# Editing a minibinder against the bacterial ribonuclease P protein

Target, the protein component of bacterial ribonuclease P: MAGRKPLGISKEMRLRQRADFLAVQANGRKLHGRHILAIARKRTTPDLAGRLGLTVTKKVGNAVVRNRIRRMLREWLRTNGWVPTGWDMVLIAKDTAAVQLHPSDFTTDLTQILRHLS

Starting binder, 67 residues: EEEEEGLSEEDREFLAFHDREQRINKRLMPFAEENGLSPKEISIYYAIFMRANGLDPDEIEYDPEEQ

Predicted starting complex, target first:
């Protein structure tokens, strides 16, 4: 398992098109956390990097709050372990994610979710 | 038993919204695949289906670090 480049997250490690998000959401397995909902699906090409999609509904908070939530989730995954190879995962923040202050506040949710993918 | 009934009304509404959206996507994506819809066409039909079901297609925000 080679280390990541200093930048951390490449474009191949992200879901970037709505169609990709919709495909995961339509056919993925739901994994429930206290602060987030995860929907994950095996990729048809299992040797490709795992991909992350981040979504937040507008009712969770303003743009500053939503961007902070996304940064905390990305940071946690970047430092603690990314989406497993061969998987696409969409994370959807719940209202309670808005009041979390540190990436480590998502540890219980994310370790449990990722365990189900391995 | 039932150890956590911690679902608030907000949690219930959150899950219901995403269940309804998922149901729409379960219909949309096979339709798109069978008809060879382009990514642009998929976005158009997504918005149509969402609005027809009383949902705001712009409620869900993708990662804004994209340009």
């Amino acid at each position: 398992m080679a280390g990541r480049k200093p930048l951390g997250i490449s474009k191949e490690m992200r879901l970037r098109q709505r169609a990709d998000f919709l495909a995961v959401q339509a056919n993925g397995r739901k994994l429930h956390g206290r602060h987030i909902l995860a929907i994950a699906r095996k990729r048809t090409t299992p040797d490709l990097a795992g991909r992350l999609g981040l979504t937040v509904t507008k009712k969770v908070g303003n743009a500053v709050v939503r961007n902070r939530i996304r940064r905390m989730l990305r940071e946690w995954l970047r430092t603690n372990g990314w989406v497993p190879t061969g998987w696409d995962m969409v994370l959807i923040a719940k209202d309670t994610a808005a009041v979390q202050l540190h990436p480590s506040d998502f540890t219980t949710d994310l370790t449990q979710i990722l365990r189900h993918l391995s | 038993e039932e150890e956590e009934e911690g679902l608030s009304e907000e949690d219930r509404e959150f899950l219901a919204f995403h269940d309804r959206e998922q149901r729409i996507n379960k219909r949309l994506m096979p339709f798109a695949e069978e008809n060879g819809l382009s990514p642009k066409e998929i976005s158009i039909y997504y918005a149509i289906f969402m609005r027809a079901n009383g949902l705001d297609p712009d409620e869900i925000e993708y990662d804004p670090e994209e340009q």

In the starting model, the binder's first helix lay across the target's helical Leu22, Gln25 and Ala26 and reached strand residues Lys30, Leu37 and Ile92. Its second helix met target Arg18 and Ala19. Its acidic tail paired with the target backbone between Leu54 and Lys58, beside Arg66, Arg70 and Arg74. Nothing here was made or assayed; every structure and binding effect was computed.

## E13D + M29S

The first mutant, E13D + M29S, was predicted to be harmless. Binder position 13 made no lasting contact with either acid. Binder Met29 had covered target Leu22 and Ala23, whereas the smaller serine reached only Leu22. Small gains and losses elsewhere may have evened out, and the starting design remained the running best.

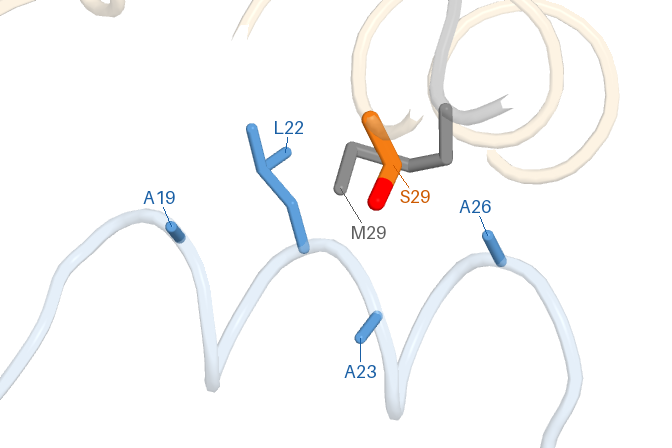
M29S near target Leu22 and Ala23, with the old side chain gray, the new one orange and target residues blue. Throughout, dashed lines are the polar contacts of just the one model drawn; a bond that most other predictions lack is treated as absent in the text.

## E21K + N25H

E21K + N25H was predicted to weaken binding. In the first helix, binder Glu21 had only grazed the target, while Asn25 had rested against target Leu22 and Ala26 and hydrogen-bonded to Gln25. The mutant could not be placed reliably, so there were no new contacts to interpret, and it was dropped.

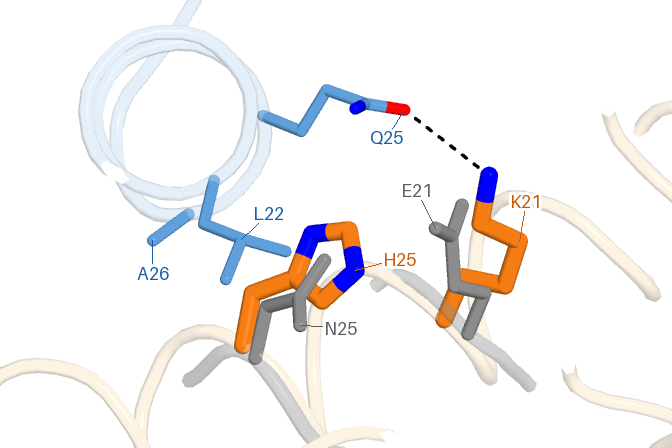
N25H and E21K beside target Leu22, Gln25 and Ala26.

## E21Q + Q22R

With E21Q + Q22R, predicted binding strengthened. Binder Gln21 gained a hydrogen bond to target Gln25. Binder Arg22 gave up glutamine's bond to target Lys30, but kept the one to the Gln25 backbone, added another to the Gly28 backbone and lay against Ala26. Arginine's long reach and several donors suit exposed carbonyls, though either edit could have supplied the gain. Both entered the running best.

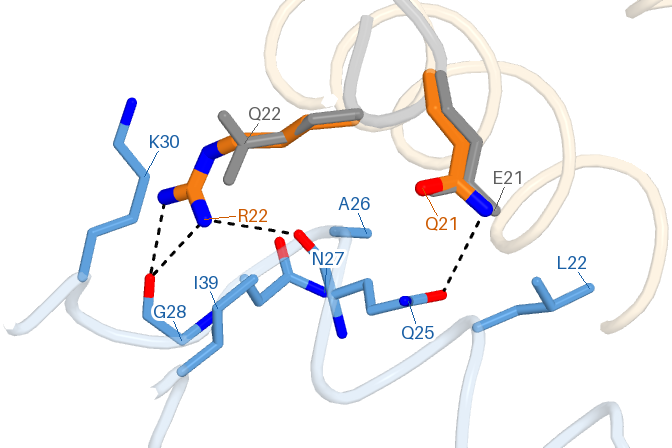
Q22R and E21Q among target Gln25, Ala26, Gly28 and Lys30.

## E2L + F14Y

The pair E2L + F14Y was predicted to be harmful. Leu2 gave the binder's previously free N-terminal loop a contact with target Gln112. Binder Phe14 had sat against target Leu37, Ile92, Ala93 and Lys94; tyrosine bonded to the Ala93 backbone but lost Leu37. Satisfying the hydroxyl may have drawn the ring off its hydrophobic seat, although E2L could also have contributed. Neither was kept.

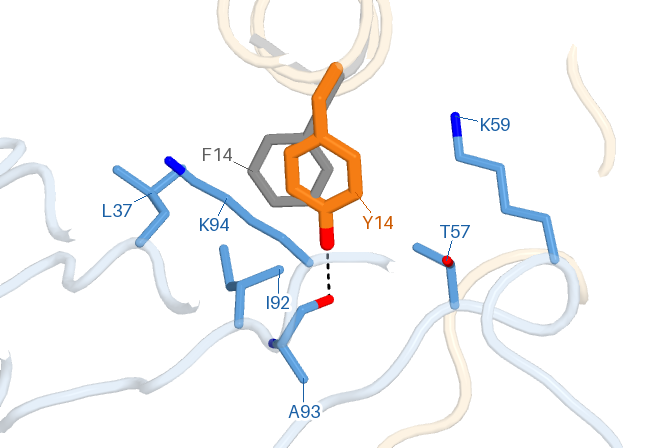
F14Y with target Leu37, Ile92, Ala93 and Lys94.

## N25H + E66R

N25H + E66R was predicted to weaken binding severely and was discarded. Binder Asn25 had touched target Leu22 and Ala26, while Glu66 had no stable partner in the running best. No dependable bound model emerged. Both mutants carrying His25 had now behaved this way, suggesting a poor fit for the ring, but each had also turned an acid into a base against a positively charged target.

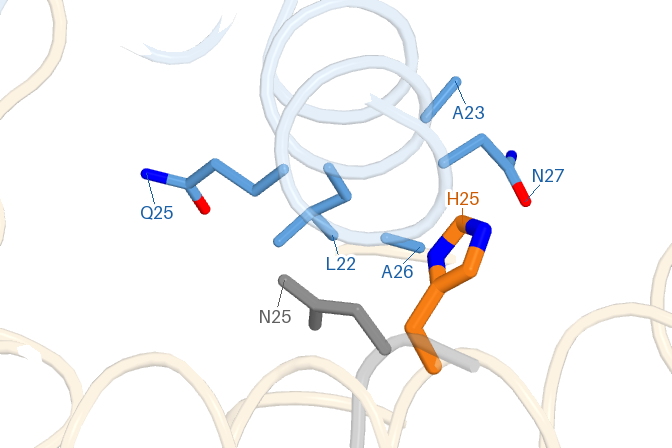
N25H near target Leu22, Gln25 and Ala26.

## N25L

N25L alone was predicted to be helpful and was carried forward. Binder Leu25 kept asparagine's contacts with target Leu22 and Ala26 and also lay against Gln25. This face of the target helix is largely nonpolar, so an aliphatic side chain probably suited it better than an amide or an imidazole.

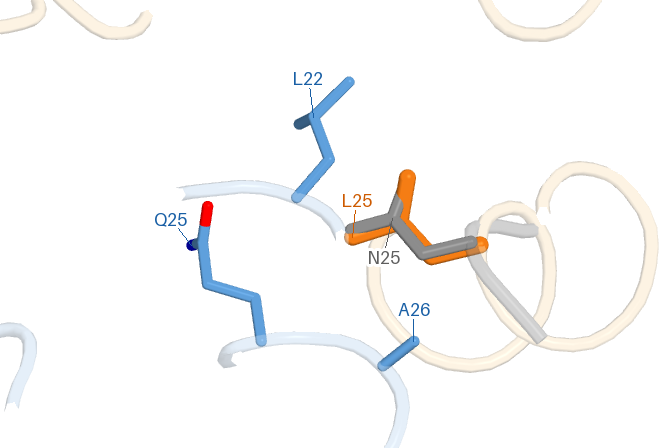
N25L against target Leu22, Gln25 and Ala26.

## S43D

Predicted binding was essentially unchanged by S43D. Ser43, in the binder's second helix, had just brushed target Arg18, and aspartate made a salt bridge with it. An exposed ion pair may gain little over the same charges in water. The running best kept serine.

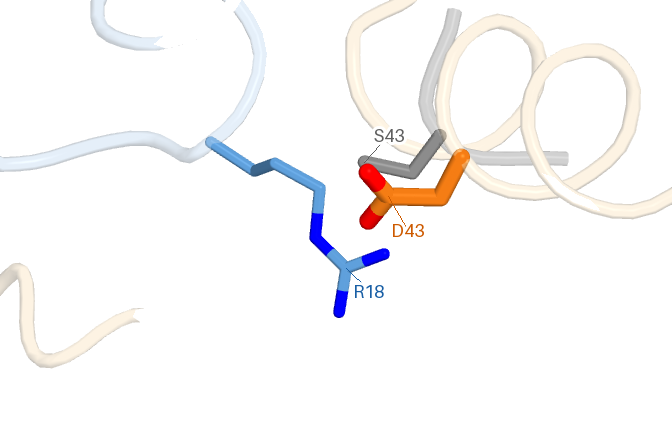
S43D beside target Arg18.

## Q21D + R22K + D58A

Q21D + R22K + D58A was predicted to be very harmful, and no trustworthy complex was obtained. The edits replaced three hydrogen-bonding residues: binder Gln21 had bonded to target Gln25, Arg22 to the Gln25 and Gly28 backbone, and the backbone of loop residue Asp58 to Lys58. Lysine lacks arginine's spread of donors and aspartate favors helices poorly, but the blame could not be divided. None was retained.

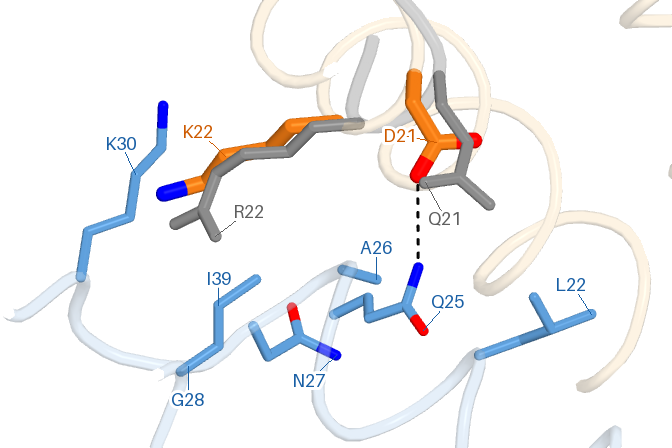
R22K and Q21D near target Gln25, Gly28 and Lys30.

## Q21L + E61D + E65D

Together, Q21L + E61D + E65D were predicted to strengthen binding, and this mutant became the running best. Binder Leu21 lost the hydrogen bond to target Gln25. In the binder's strand, Asp61 preserved the backbone pairing with target Val56 and the salt bridges to Arg66 and Arg70, while Asp65 still paired with Arg14. The shorter acids evidently sufficed, but the contacts did not explain the gain.

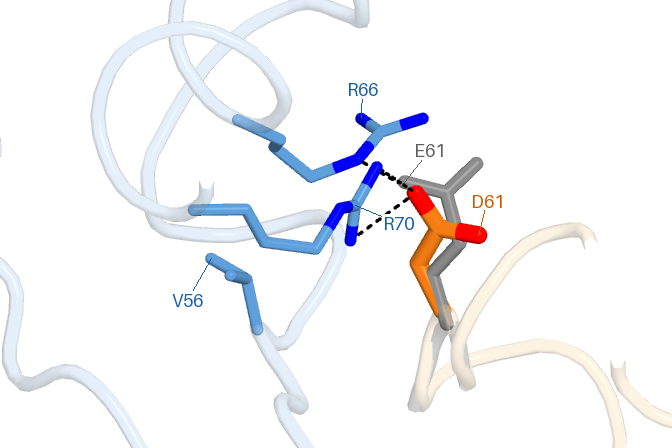
E61D with target Val56, Arg66 and Arg70.

## H18I

H18I was predicted to be harmless, with no advantage that would carry it forward. Binder His18 had touched target Ile92, and isoleucine touched Leu37 instead. Exchanging one hydrophobic neighbor for another looked like an even trade.

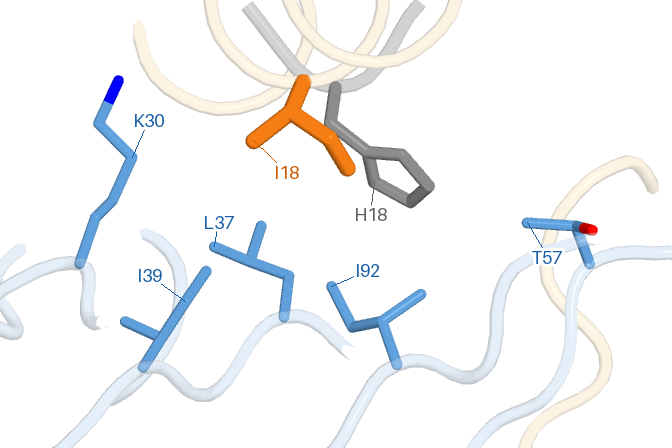
H18I near target Leu37 and Ile92.

## L15Y + P64S

The mutant L15Y + P64S was predicted to bind more strongly. Binder Leu15 had scarcely reached target His32; tyrosine lay against His32, Leu37 and Lys94 and hydrogen-bonded to His32 and Lys94. Binder Asp11 also gained a salt bridge to that lysine.

In the tail, Pro64 had skimmed target Arg70, whereas Ser64 met Gln17, and neighboring Asp65 gained a backbone bond to target Arg16. A polar-tipped ring and a more pliable loop could each have helped, and both were adopted.

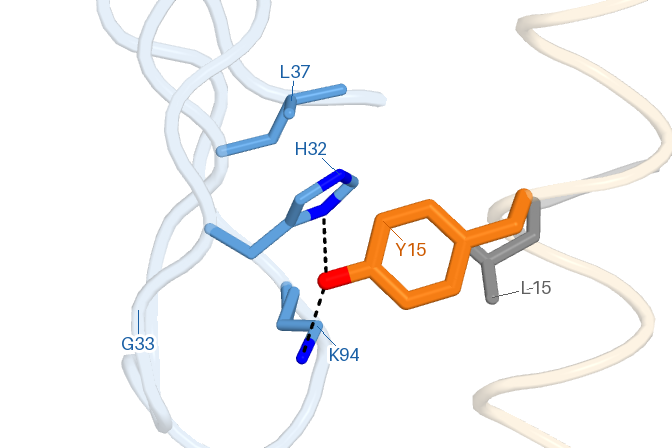
L15Y among target His32, Leu37 and Lys94.

## A16E + H18I

For A16E + H18I, the prediction was neutral. Binder position 16 stayed clear of the target as alanine or glutamate. Binder Ile18 kept histidine's contact with target Ile92 and added Leu37, yet once more brought no evident benefit. The running best stood.

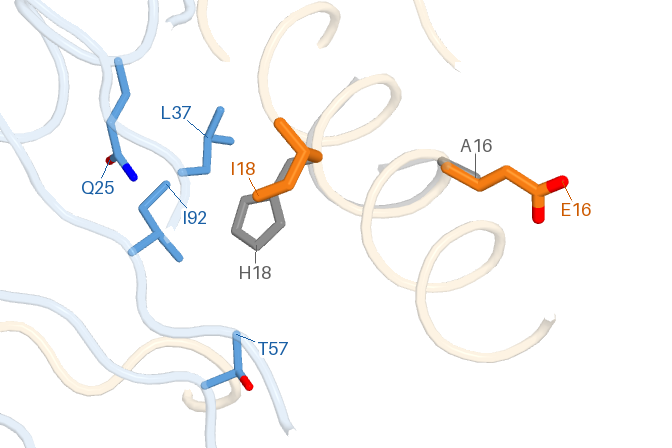
H18I and A16E, shown with target Leu37 and Ile92.

## E10S

E10S left predicted binding about where it was and was not kept. Binder Glu10 had made only glancing contact with target Asp95, and serine hydrogen-bonded to it. Removing a like charge is chemically favorable, but this end of the helix was perhaps too exposed for it to matter.

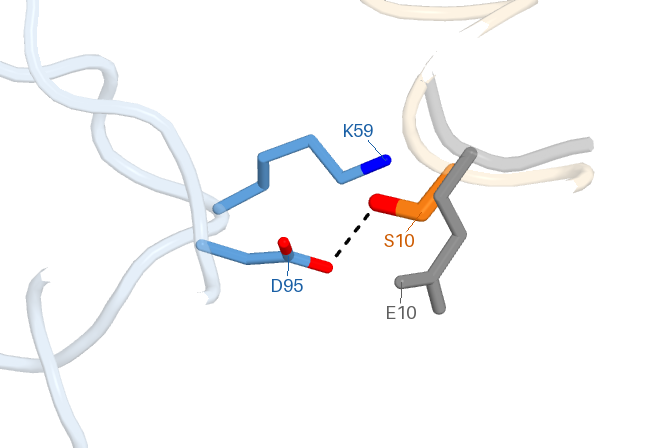
E10S near target Asp95 and Lys59.

## L21Q

The reversion L21Q was predicted to be harmless. Glutamine restored the hydrogen bond to target Gln25, which leucine hardly contacted. That bond therefore seemed to be worth little, and the earlier gain from Q21L + E61D + E65D probably owed more to the shortened acids. Binder Leu21 stayed.

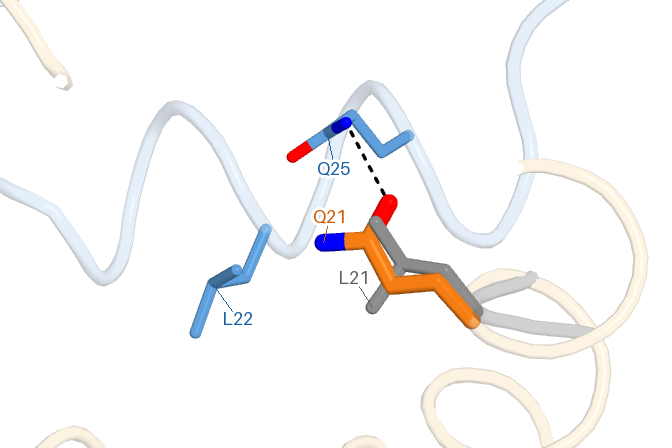
L21Q beside target Leu22 and Gln25.

## H18I + I42V + E59Y

A large loss of binding was predicted for H18I + I42V + E59Y. Binder Ile18 again traded target Ile92 for Leu37, and Val42 kept isoleucine's contact with Ala19. Binder Tyr59 retained the backbone pairing with target Lys58 and leaned on Lys59, but lost glutamate's hydrogen bond to the Lys59 backbone. The bonds from binder Asp58 and Lys26 also disappeared.

Since H18I had been tolerated twice, removing an acid beside two target lysines was the likeliest cause, though I42V could not be cleared. The mutant was set aside.

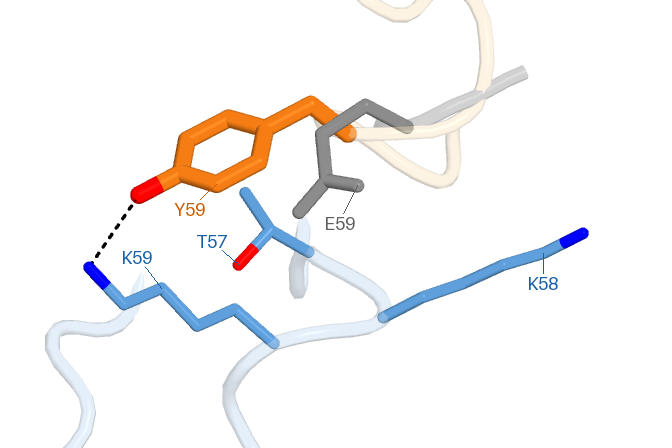
E59Y with target Thr57, Lys58 and Lys59.

## D11E

D11E was predicted to make no real difference. Either acid at binder position 11 formed the salt bridge with target Lys94, whose flexible side chain could presumably accommodate both lengths. A few contacts slipped elsewhere, and the running best retained aspartate.

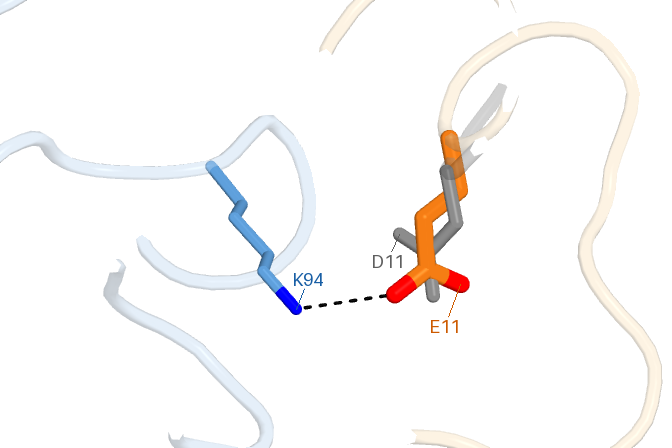
D11E beside target Lys94.

## L21Q + F49M

Combining L21Q + F49M was predicted to be harmless, and neither edit was taken up. Binder Gln21 again bonded to target Gln25 without apparent benefit. Position 49, in the binder's second helix, had no persistent target contact as phenylalanine or methionine.

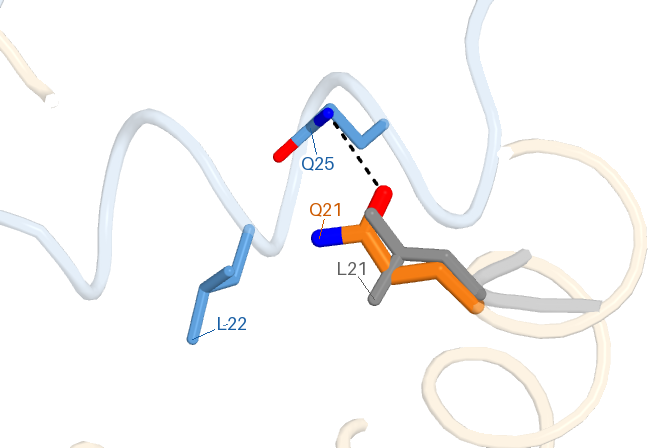
L21Q near target Leu22 and Gln25.

## R22T + Y46K

R22T + Y46K was predicted to weaken binding and was not carried forward. Binder Thr22 bonded to the target's Gln25 backbone and Lys30, as the original glutamine had, but lost Gly28 and Ala26. In the second helix, Lys46 kept tyrosine's contact with target Leu22 and lost Arg18. Threonine's short reach, or a positive charge replacing a ring beside that arginine, could account for the decline.

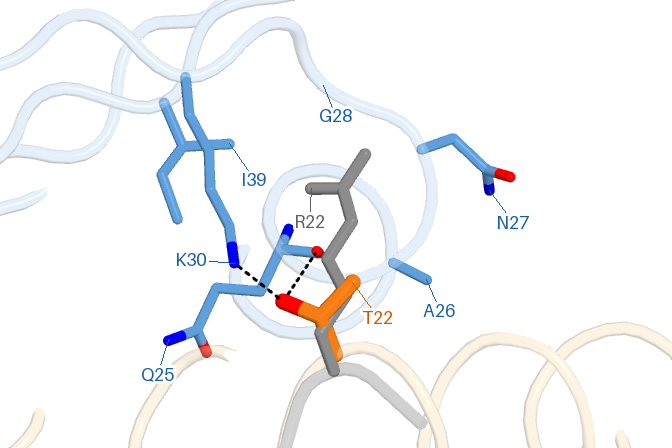
R22T near target Gln25, Ala26, Gly28 and Lys30.

## The final design

The best design overall was the one reached with L15Y + P64S: EEEEEGLSEEDREFYAFHDRLRRILKRLMPFAEENGLSPKEISIYYAIFMRANGLDPDEIDYDSDEQ

Relative to the start it carried L15Y + E21L + Q22R + N25L + E61D + P64S + E65D. It was predicted to bind far more strongly, through a confidently modelled interface.

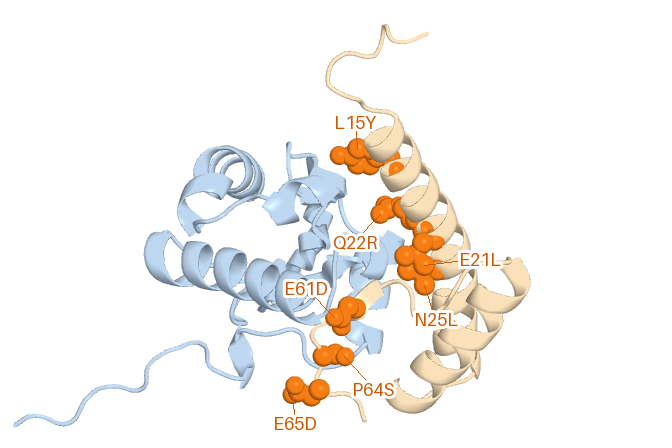
The whole final complex, with the target pale blue, the binder pale orange and side chains that differ from the start as orange spheres.

## What this target wants

Along the binder's first helix, the predictions favored Leu25 against target Leu22 and Ala26, the only gain traced to a single edit. With support only from combined edits, they also favored Phe14 on the target's Leu37 and Ile92 patch, Tyr15 between target His32 and Lys94, and Arg22 reaching the target backbone at Gln25 and Gly28. In the second helix, binder Tyr46 covered target Arg18 and Leu22.

In the tail, the predictions favored an acidic segment paired with the target backbone: binder Glu59 by target Lys58 and Lys59, Asp61 by Arg66 and Arg70, and Asp65 by Arg14 and Arg16, with Ser64 in the loop. Binder Asp63, never edited, bridged to target Arg74.

The changes to avoid, all inferred from combined edits, were histidine at binder position 25, lysine or threonine at 22, tyrosine at 14 or 59, and new positive charge at 21, 46 or 66. Extra polar contacts from binder positions 10, 21 and 43 brought no clear predicted gain.